# Side-chain swaps in a minibinder against an Aerococcus Ig-like domain

An exposed protein backbone needs hydrogen-bond partners, while the oily side chains beside it need shelter from water. A 94-residue minibinder faced both demands on its target, the glycoside hydrolase family 13 N-terminal Ig-like domain-containing protein of Aerococcus christensenii.

Target sequence: MEITSVYHRPESEFAYLYDEKTMHIRLRTQKGDMRGARLHYGDISIFYLKGYEHCVPMQKILIDKYYDYFESKVKVSHHRIQYIFELEGQSGFKLLYGD

Starting binder: GRYRFSYRASRPVDLVIRAELERLPPSAGADWAFDLEFTVVSREGGRRRRERRRFQILSETIDEAKALAIARELIAQVPAHYGATDDSYTEERH

Modelled complex:
Amino acid sequence: MEITSVYHRPESEFAYLYDEKTMHIRLRTQKGDMRGARLHYGDISIFYLKGYEHCVPMQKILIDKYYDYFESKVKVSHHRIQYIFELEGQSGFKLLYGD
Amino acid sequence: GRYRFSYRASRPVDLVIRAELERLPPSAGADWAFDLEFTVVSREGGRRRRERRRFQILSETIDEAKALAIARELIAQVPAHYGATDDSYTEERH
């Protein structure tokens, strides 16, 4: 498992508003490291009450020479979300990555 | 058990790693939690850039020696990635 290959950046091609109601959230991982990914997210305005209340799968949208790229397209009502990534390794290890 | 790890390096970037390995109670659904956080401060054209990354790894059915070995291997990846030198490392058991 190559943890230094795990990459995300807010306000970039890895996290952007696609339209008024949809945000695209992306994560890069070492090619072949992860069997799957899930995004846990919640509305920042009610986070103190509900936390990461939503959990959705992430889809592998691209594979290049070195990396796998995962994406979720999430509905957003207004503003910002807080989110954390859940990754499942090949041996069943669970990795949580947050920024 | 519980272990705390600290690593610092100053070249070619300022790198700080803090990590903790903890045996979890039976109700937790995993046997070990390894929390790893690192902060990198670099200079790019006279501007400082700060990056912080945080990971948690949950594992089942791993004895203490194996859990500790995995933790040390994951910690070592970060300095290796940045080519870090001028460093120090500590490991404390609690």

Every structure and binding effect described here was computed rather than measured. The binder's fourth strand paired with the target strand carrying Lys94 and Leu96, while its first helix lay against the target's N-terminus. Each candidate made one swap in the incumbent, the best binder so far.

## Ser59 to Thr

With Ser59 swapped to Thr, the binder was predicted to bind about as strongly as the incumbent. Both side chains, on the fourth strand, rested against target Phe93, so the added methyl group apparently offered little. The starting design stayed.

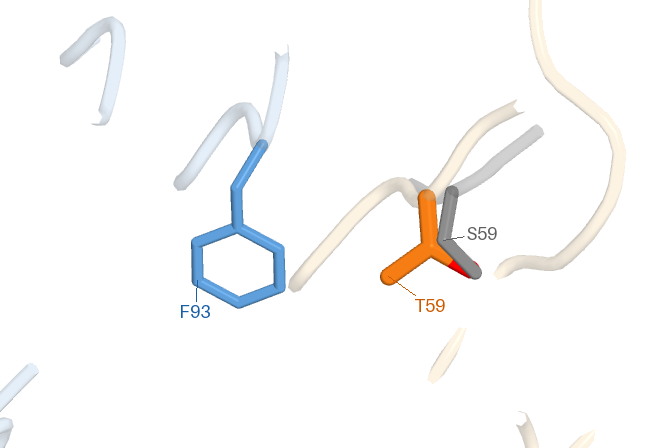
Binder Ser59 (gray) to Thr (orange), with target Phe93 in blue. In every panel, a dashed line is a polar contact in that particular model; a bond that most other predictions lack is treated as absent in the text.

## Gln77 to Phe

Gln77 to Phe brought a large loss in predicted affinity. From the first helix, glutamine had hydrogen-bonded to the backbone of target Met1 and Ile3. A phenyl ring cannot make those bonds, a plausible cause, although this candidate could not be placed reliably on the target. Gln77 was retained.

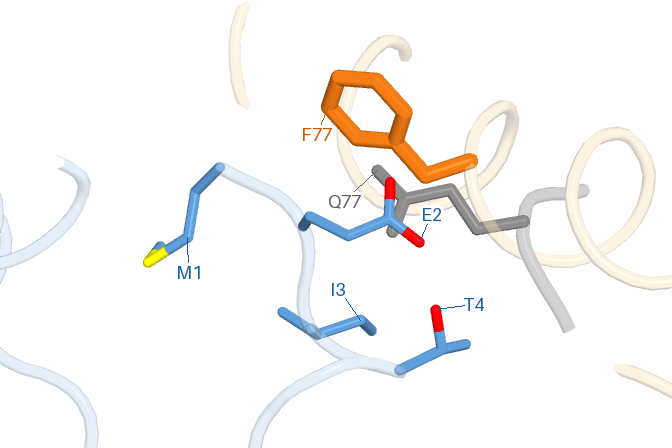
Gln77 to Phe, with target Met1, Glu2, Ile3 and Thr4.

## Val78 to Ile

For Val78 to Ile, modelled binding persisted essentially unchanged. This helix valine only grazed target Ile3 and Thr4, whereas the longer isoleucine settled against Ile3. Closer contact brought no evident advantage, and the incumbent stood.

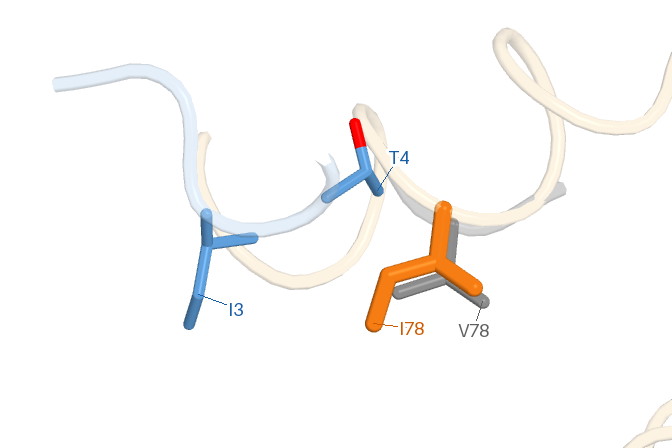
Val78 to Ile, with target Ile3 and Thr4.

## Ile70 to Lys

The Ile70 to Lys candidate was expected to bind more tightly than the incumbent. Isoleucine at this helix position had no lasting contact with the target, but lysine reached target Phe93. Its methylene chain can lie against an aromatic ring while leaving the charged tip in water, which may explain the gain. Lys70 was carried forward.

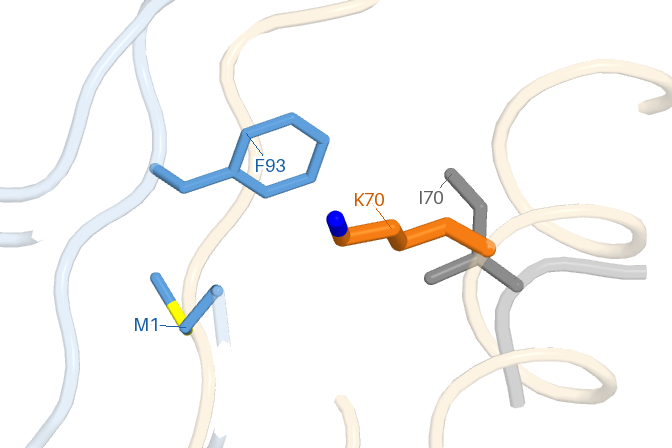
Ile70 to Lys, with target Met1 and Phe93.

## Ser59 to Thr, again

Evaluated in the new incumbent, Ser59 to Thr gave weaker predicted binding. Serine had leaned on target Phe93, but threonine merely brushed that ring and Gly92. Binder Leu36 also lost target Ile3, while binder Leu74 gained target Met1. The branched side chain seemed harder to accommodate with Lys70 present, and the swap was dropped.

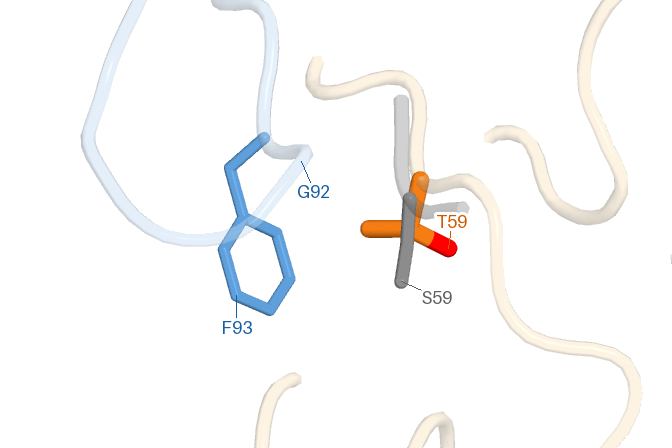
Ser59 to Thr, with target Gly92 and Phe93.

## Leu74 to Ala

Leu74 to Ala produced a loss in predicted affinity. The helix leucine had nestled against target Ile3, which alanine scarcely reached. Binder Leu36 and Lys70 also parted from target Ile3 and Phe93, respectively, though binder Ile57 picked up target Met1. Reduced hydrophobic cover was the likely cost, and Leu74 stayed.

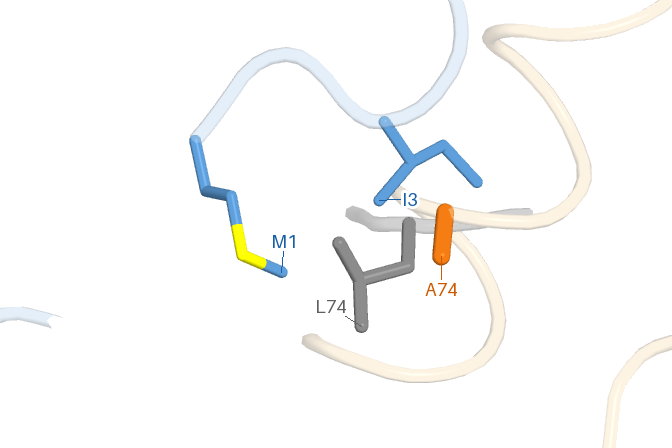
Leu74 to Ala, with target Met1 and Ile3.

## Leu58 to Glu

With Leu58 to Glu, computed binding held roughly steady. This fourth-strand position kept its main-chain hydrogen bond to target Lys94 but lost leucine's side-chain contact there, suggesting that contact was dispensable. No salt bridge appeared despite the opposite charges, and the swap was not adopted.

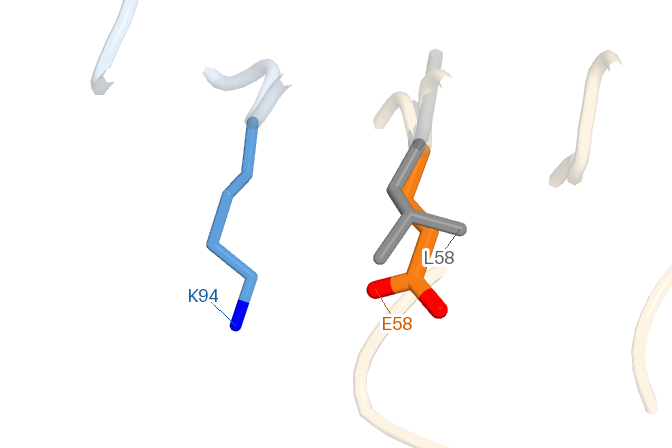
Leu58 to Glu, with target Lys94.

## Glu60 to Asn

The Glu60 to Asn candidate was predicted to bind less tightly than the incumbent. The loop glutamate had shared a backbone hydrogen bond with target Gly92, whereas asparagine made no persistent contact. Binder Leu36 lost target Ile3 and binder Lys70 lost target Phe93, although binder Leu74 gained target Met1. The loop may have released its hold without forming a replacement, and the swap was discarded.

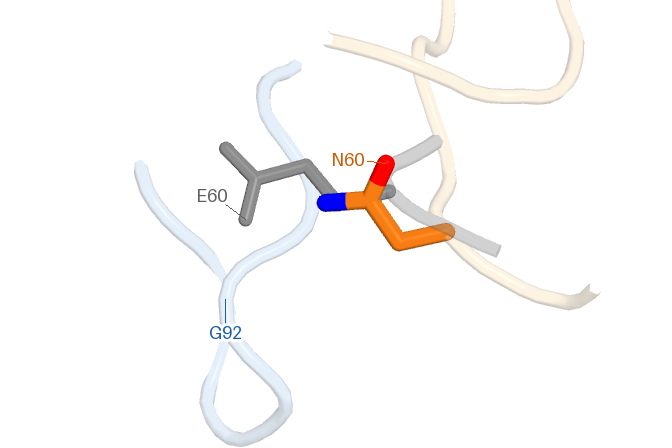
Glu60 to Asn, with target Gly92.

## Thr39 to Val

With Thr39 swapped to Val, the binder was modelled as binding more strongly. Neither residue, on the third strand, engaged the target consistently, so direct contacts did not explain the result. Valine, which replaces a hydroxyl with a methyl, perhaps steadied the sheet, where binder Ile57 now met target Met1. Val39 joined Lys70 in the incumbent.

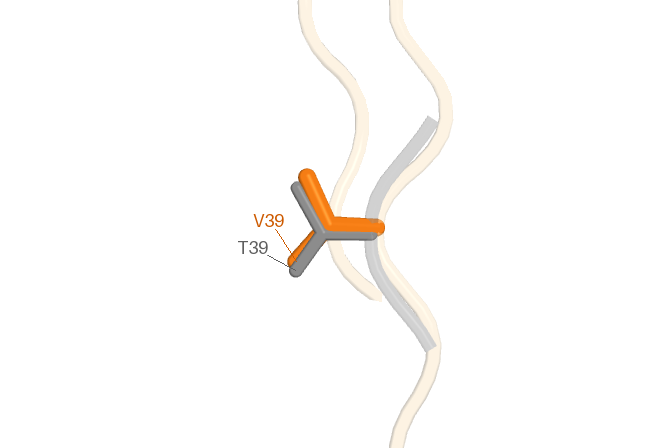
Thr39 to Val, with no target residue near enough to draw.

## Glu60 to Pro

Glu60 to Pro yielded a gain in predicted affinity. The backbone hydrogen bond to target Gly92 disappeared, as it had with asparagine, but proline lay against target Gly92 and Phe93. Binder Ile62 also closed onto that aromatic ring. Proline restricts backbone motion and may have held the loop in a shape whose packing outweighed the lost bond. This candidate became the incumbent.

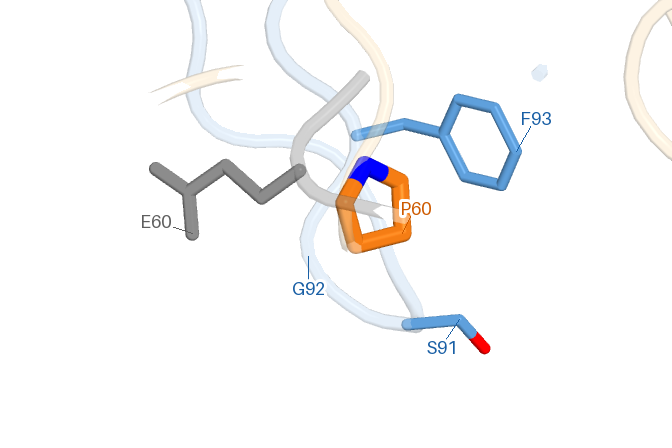
Glu60 to Pro, with target Ser91, Gly92 and Phe93.

## His81 to Lys

For His81 to Lys, binding was expected to remain much the same. Lysine preserved this helix position's contact with target Thr4 and added a hydrogen bond to its backbone, while binder Arg53 settled against target Tyr97. The cost of ordering a flexible side chain may have offset these additions. His81 was kept.

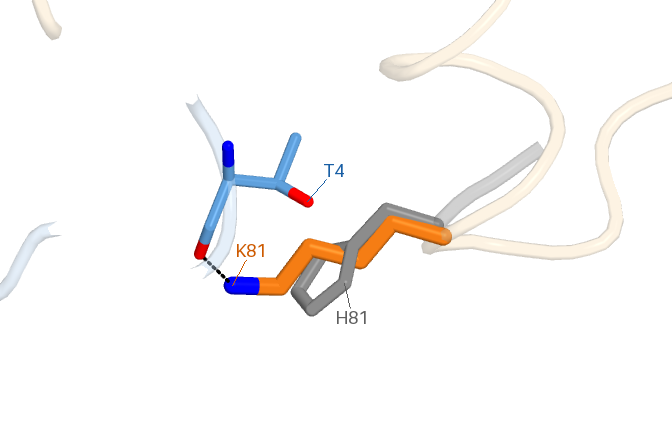
His81 to Lys, with target Thr4.

## Gln77 to Glu

The Gln77 to Glu candidate was predicted to bind far less tightly. Glutamate kept the hydrogen bond to the target backbone at Ile3 but lost that at Met1. Binder Ile57 and Ile62 also left target Met1 and Phe93, respectively. Glutamine can both donate and accept hydrogen bonds, unlike charged glutamate or phenylalanine, and that ability probably mattered here. The incumbent stood.

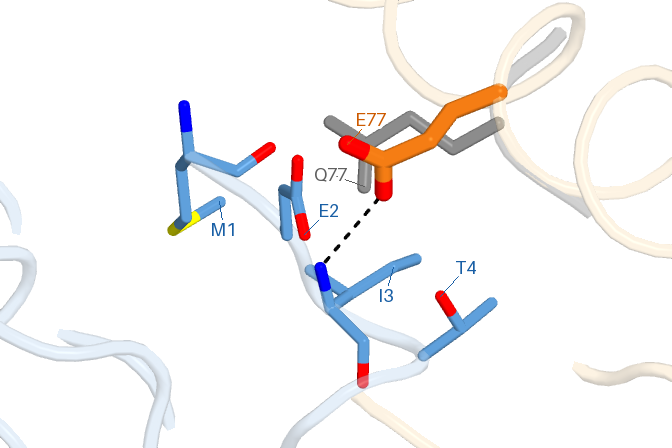
Gln77 to Glu, with target Met1, Glu2, Ile3 and Thr4.

## Lys70 to Arg

Swapping Lys70 to Arg gave much weaker modelled binding. Arginine still lay on target Phe93, but binder Ser59 and Ile62 lost that ring, and binder Leu36 lost target Ile3. New contacts from binder Phe55, Ile57 and Leu74 did not compensate. The broad guanidinium group may have disturbed the fit around the ring, and Lys70 remained.

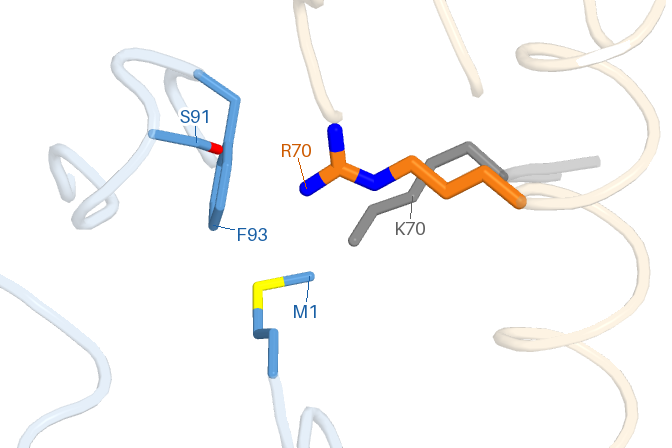
Lys70 to Arg, with target Met1, Ser91 and Phe93.

## Arg54 to Asp

Arg54 to Asp left predicted affinity near parity. The fourth-strand arginine had formed a salt bridge with target Asp99, while aspartate only skimmed target Tyr97, Gly98 and Asp99. Water may have made the bridge worth little, or new packing of binder Arg53 against target Tyr97 may have compensated. Arg54 stayed.

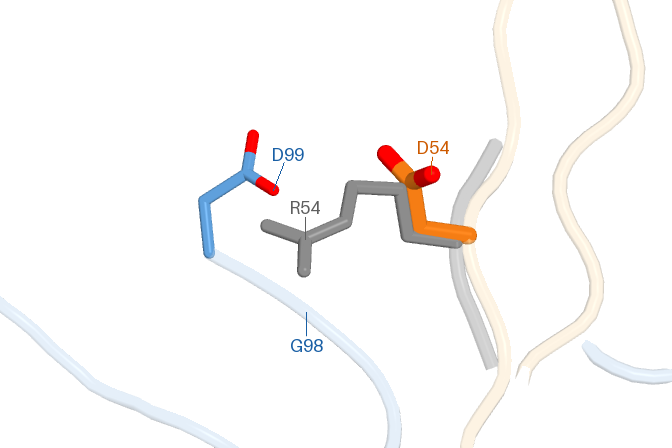
Arg54 to Asp, with target Gly98 and Asp99.

## Arg53 to Lys

With Arg53 to Lys, computed binding hardly moved. Lysine kept this fourth-strand position's hydrogen bond to the backbone of target Val6 but lost the bond to target Tyr97. Binder Phe55 gained contact with target Val6. Either long, positive donor appeared adequate, and the incumbent was unchanged.

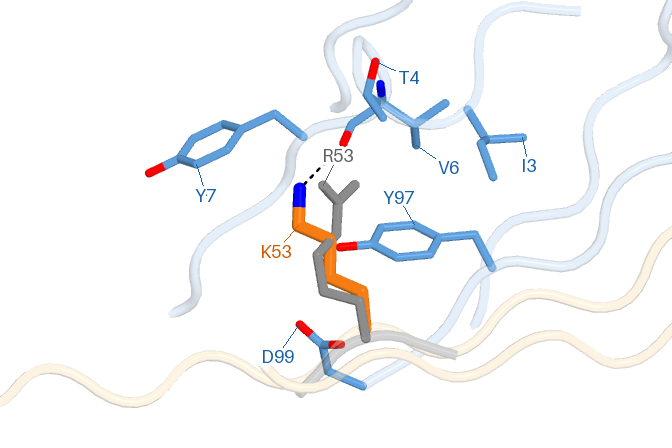
Arg53 to Lys, with target residues including Val6, Tyr7 and Tyr97.

## Leu58 to Gln

The Leu58 to Gln candidate was expected to bind far less tightly than the incumbent. Backbone pairing with target Lys94 survived, but binder Gln56 lost its packing against target Leu96 and binder Ile62 left target Phe93, while binder Phe55 gained target Val6. Because glutamate had been tolerated in an earlier incumbent, polarity alone was a poor explanation, and the cause remained unclear. Leu58 was retained.

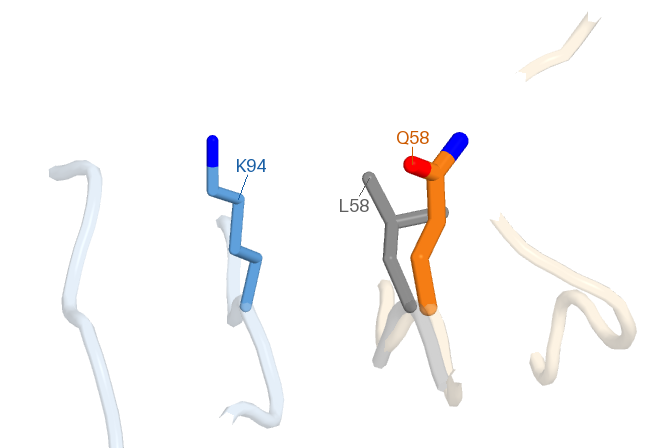
Leu58 to Gln, with target Lys94.

## Leu74 to Tyr

With Leu74 swapped to Tyr, the binder was predicted to bind much more weakly. Leucine by now touched target Met1 and Ile3 only lightly, and tyrosine pressed against both. Binder Phe55 gained target Val6, but binder Leu36 lost target Ile3, and binder Ser59 and Ile62 lost target Phe93. Where alanine had seemed too small, tyrosine seemed bulky enough to shift the interface. The swap was dropped.

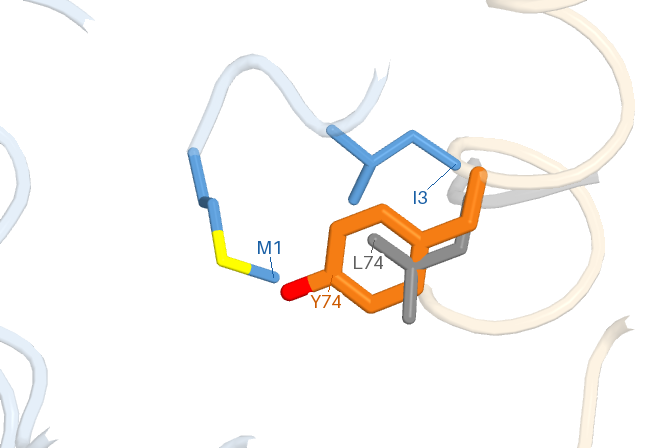
Leu74 to Tyr, with target Met1 and Ile3.

## The resulting binder

The best design overall combined Thr39 to Val, Glu60 to Pro and Ile70 to Lys. Its predicted binding was far better than that of the starting design, and its interface was modelled with confidence.

Final binder: GRYRFSYRASRPVDLVIRAELERLPPSAGADWAFDLEFVVVSREGGRRRRERRRFQILSPTIDEAKALAKARELIAQVPAHYGATDDSYTEERH

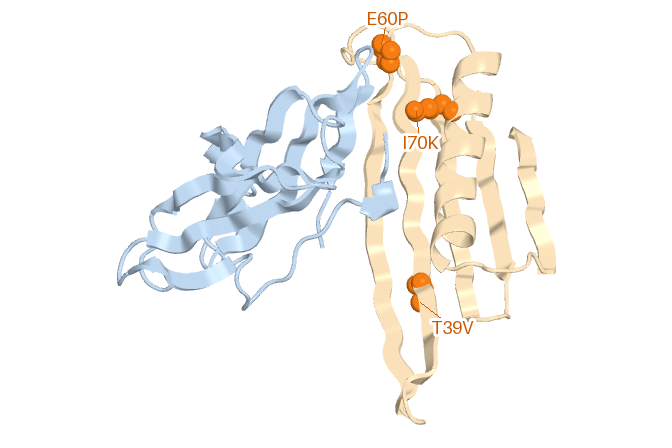
The final complex, with the target in pale blue, the binder in pale orange and the changed side chains as orange spheres.

## What this target wants from a binder

The predictions favored a paired strand flanked by fitted hydrophobic contacts. Binder Gln56 and Leu58 bonded through their backbones to target Leu96 and Lys94, while nonpolar binder Leu36, Phe55 and Ile57 together covered target Met1, Ile3, Leu95 and Tyr97. Around target Phe93, the preferred binder residues were a small Ser59, a rigid Pro60, an aliphatic Ile62 and a long, slender Lys70. The target's N-terminus was best served by an amide at binder position 77 and a medium-sized hydrophobe at 74. Away from the interface, valine was favored at 39.

Binder positions 53, 54, 78 and 81 tolerated the swaps tried without predicted benefit. The predictions argued against Phe or Glu at 77, Ala or Tyr at 74, Arg at 70, Asn at 60, Gln at 58, and Thr at 59 alongside Lys70. Above all, they favored preserving the fit around target Phe93 and the hydrogen bonds to the target's N-terminal backbone.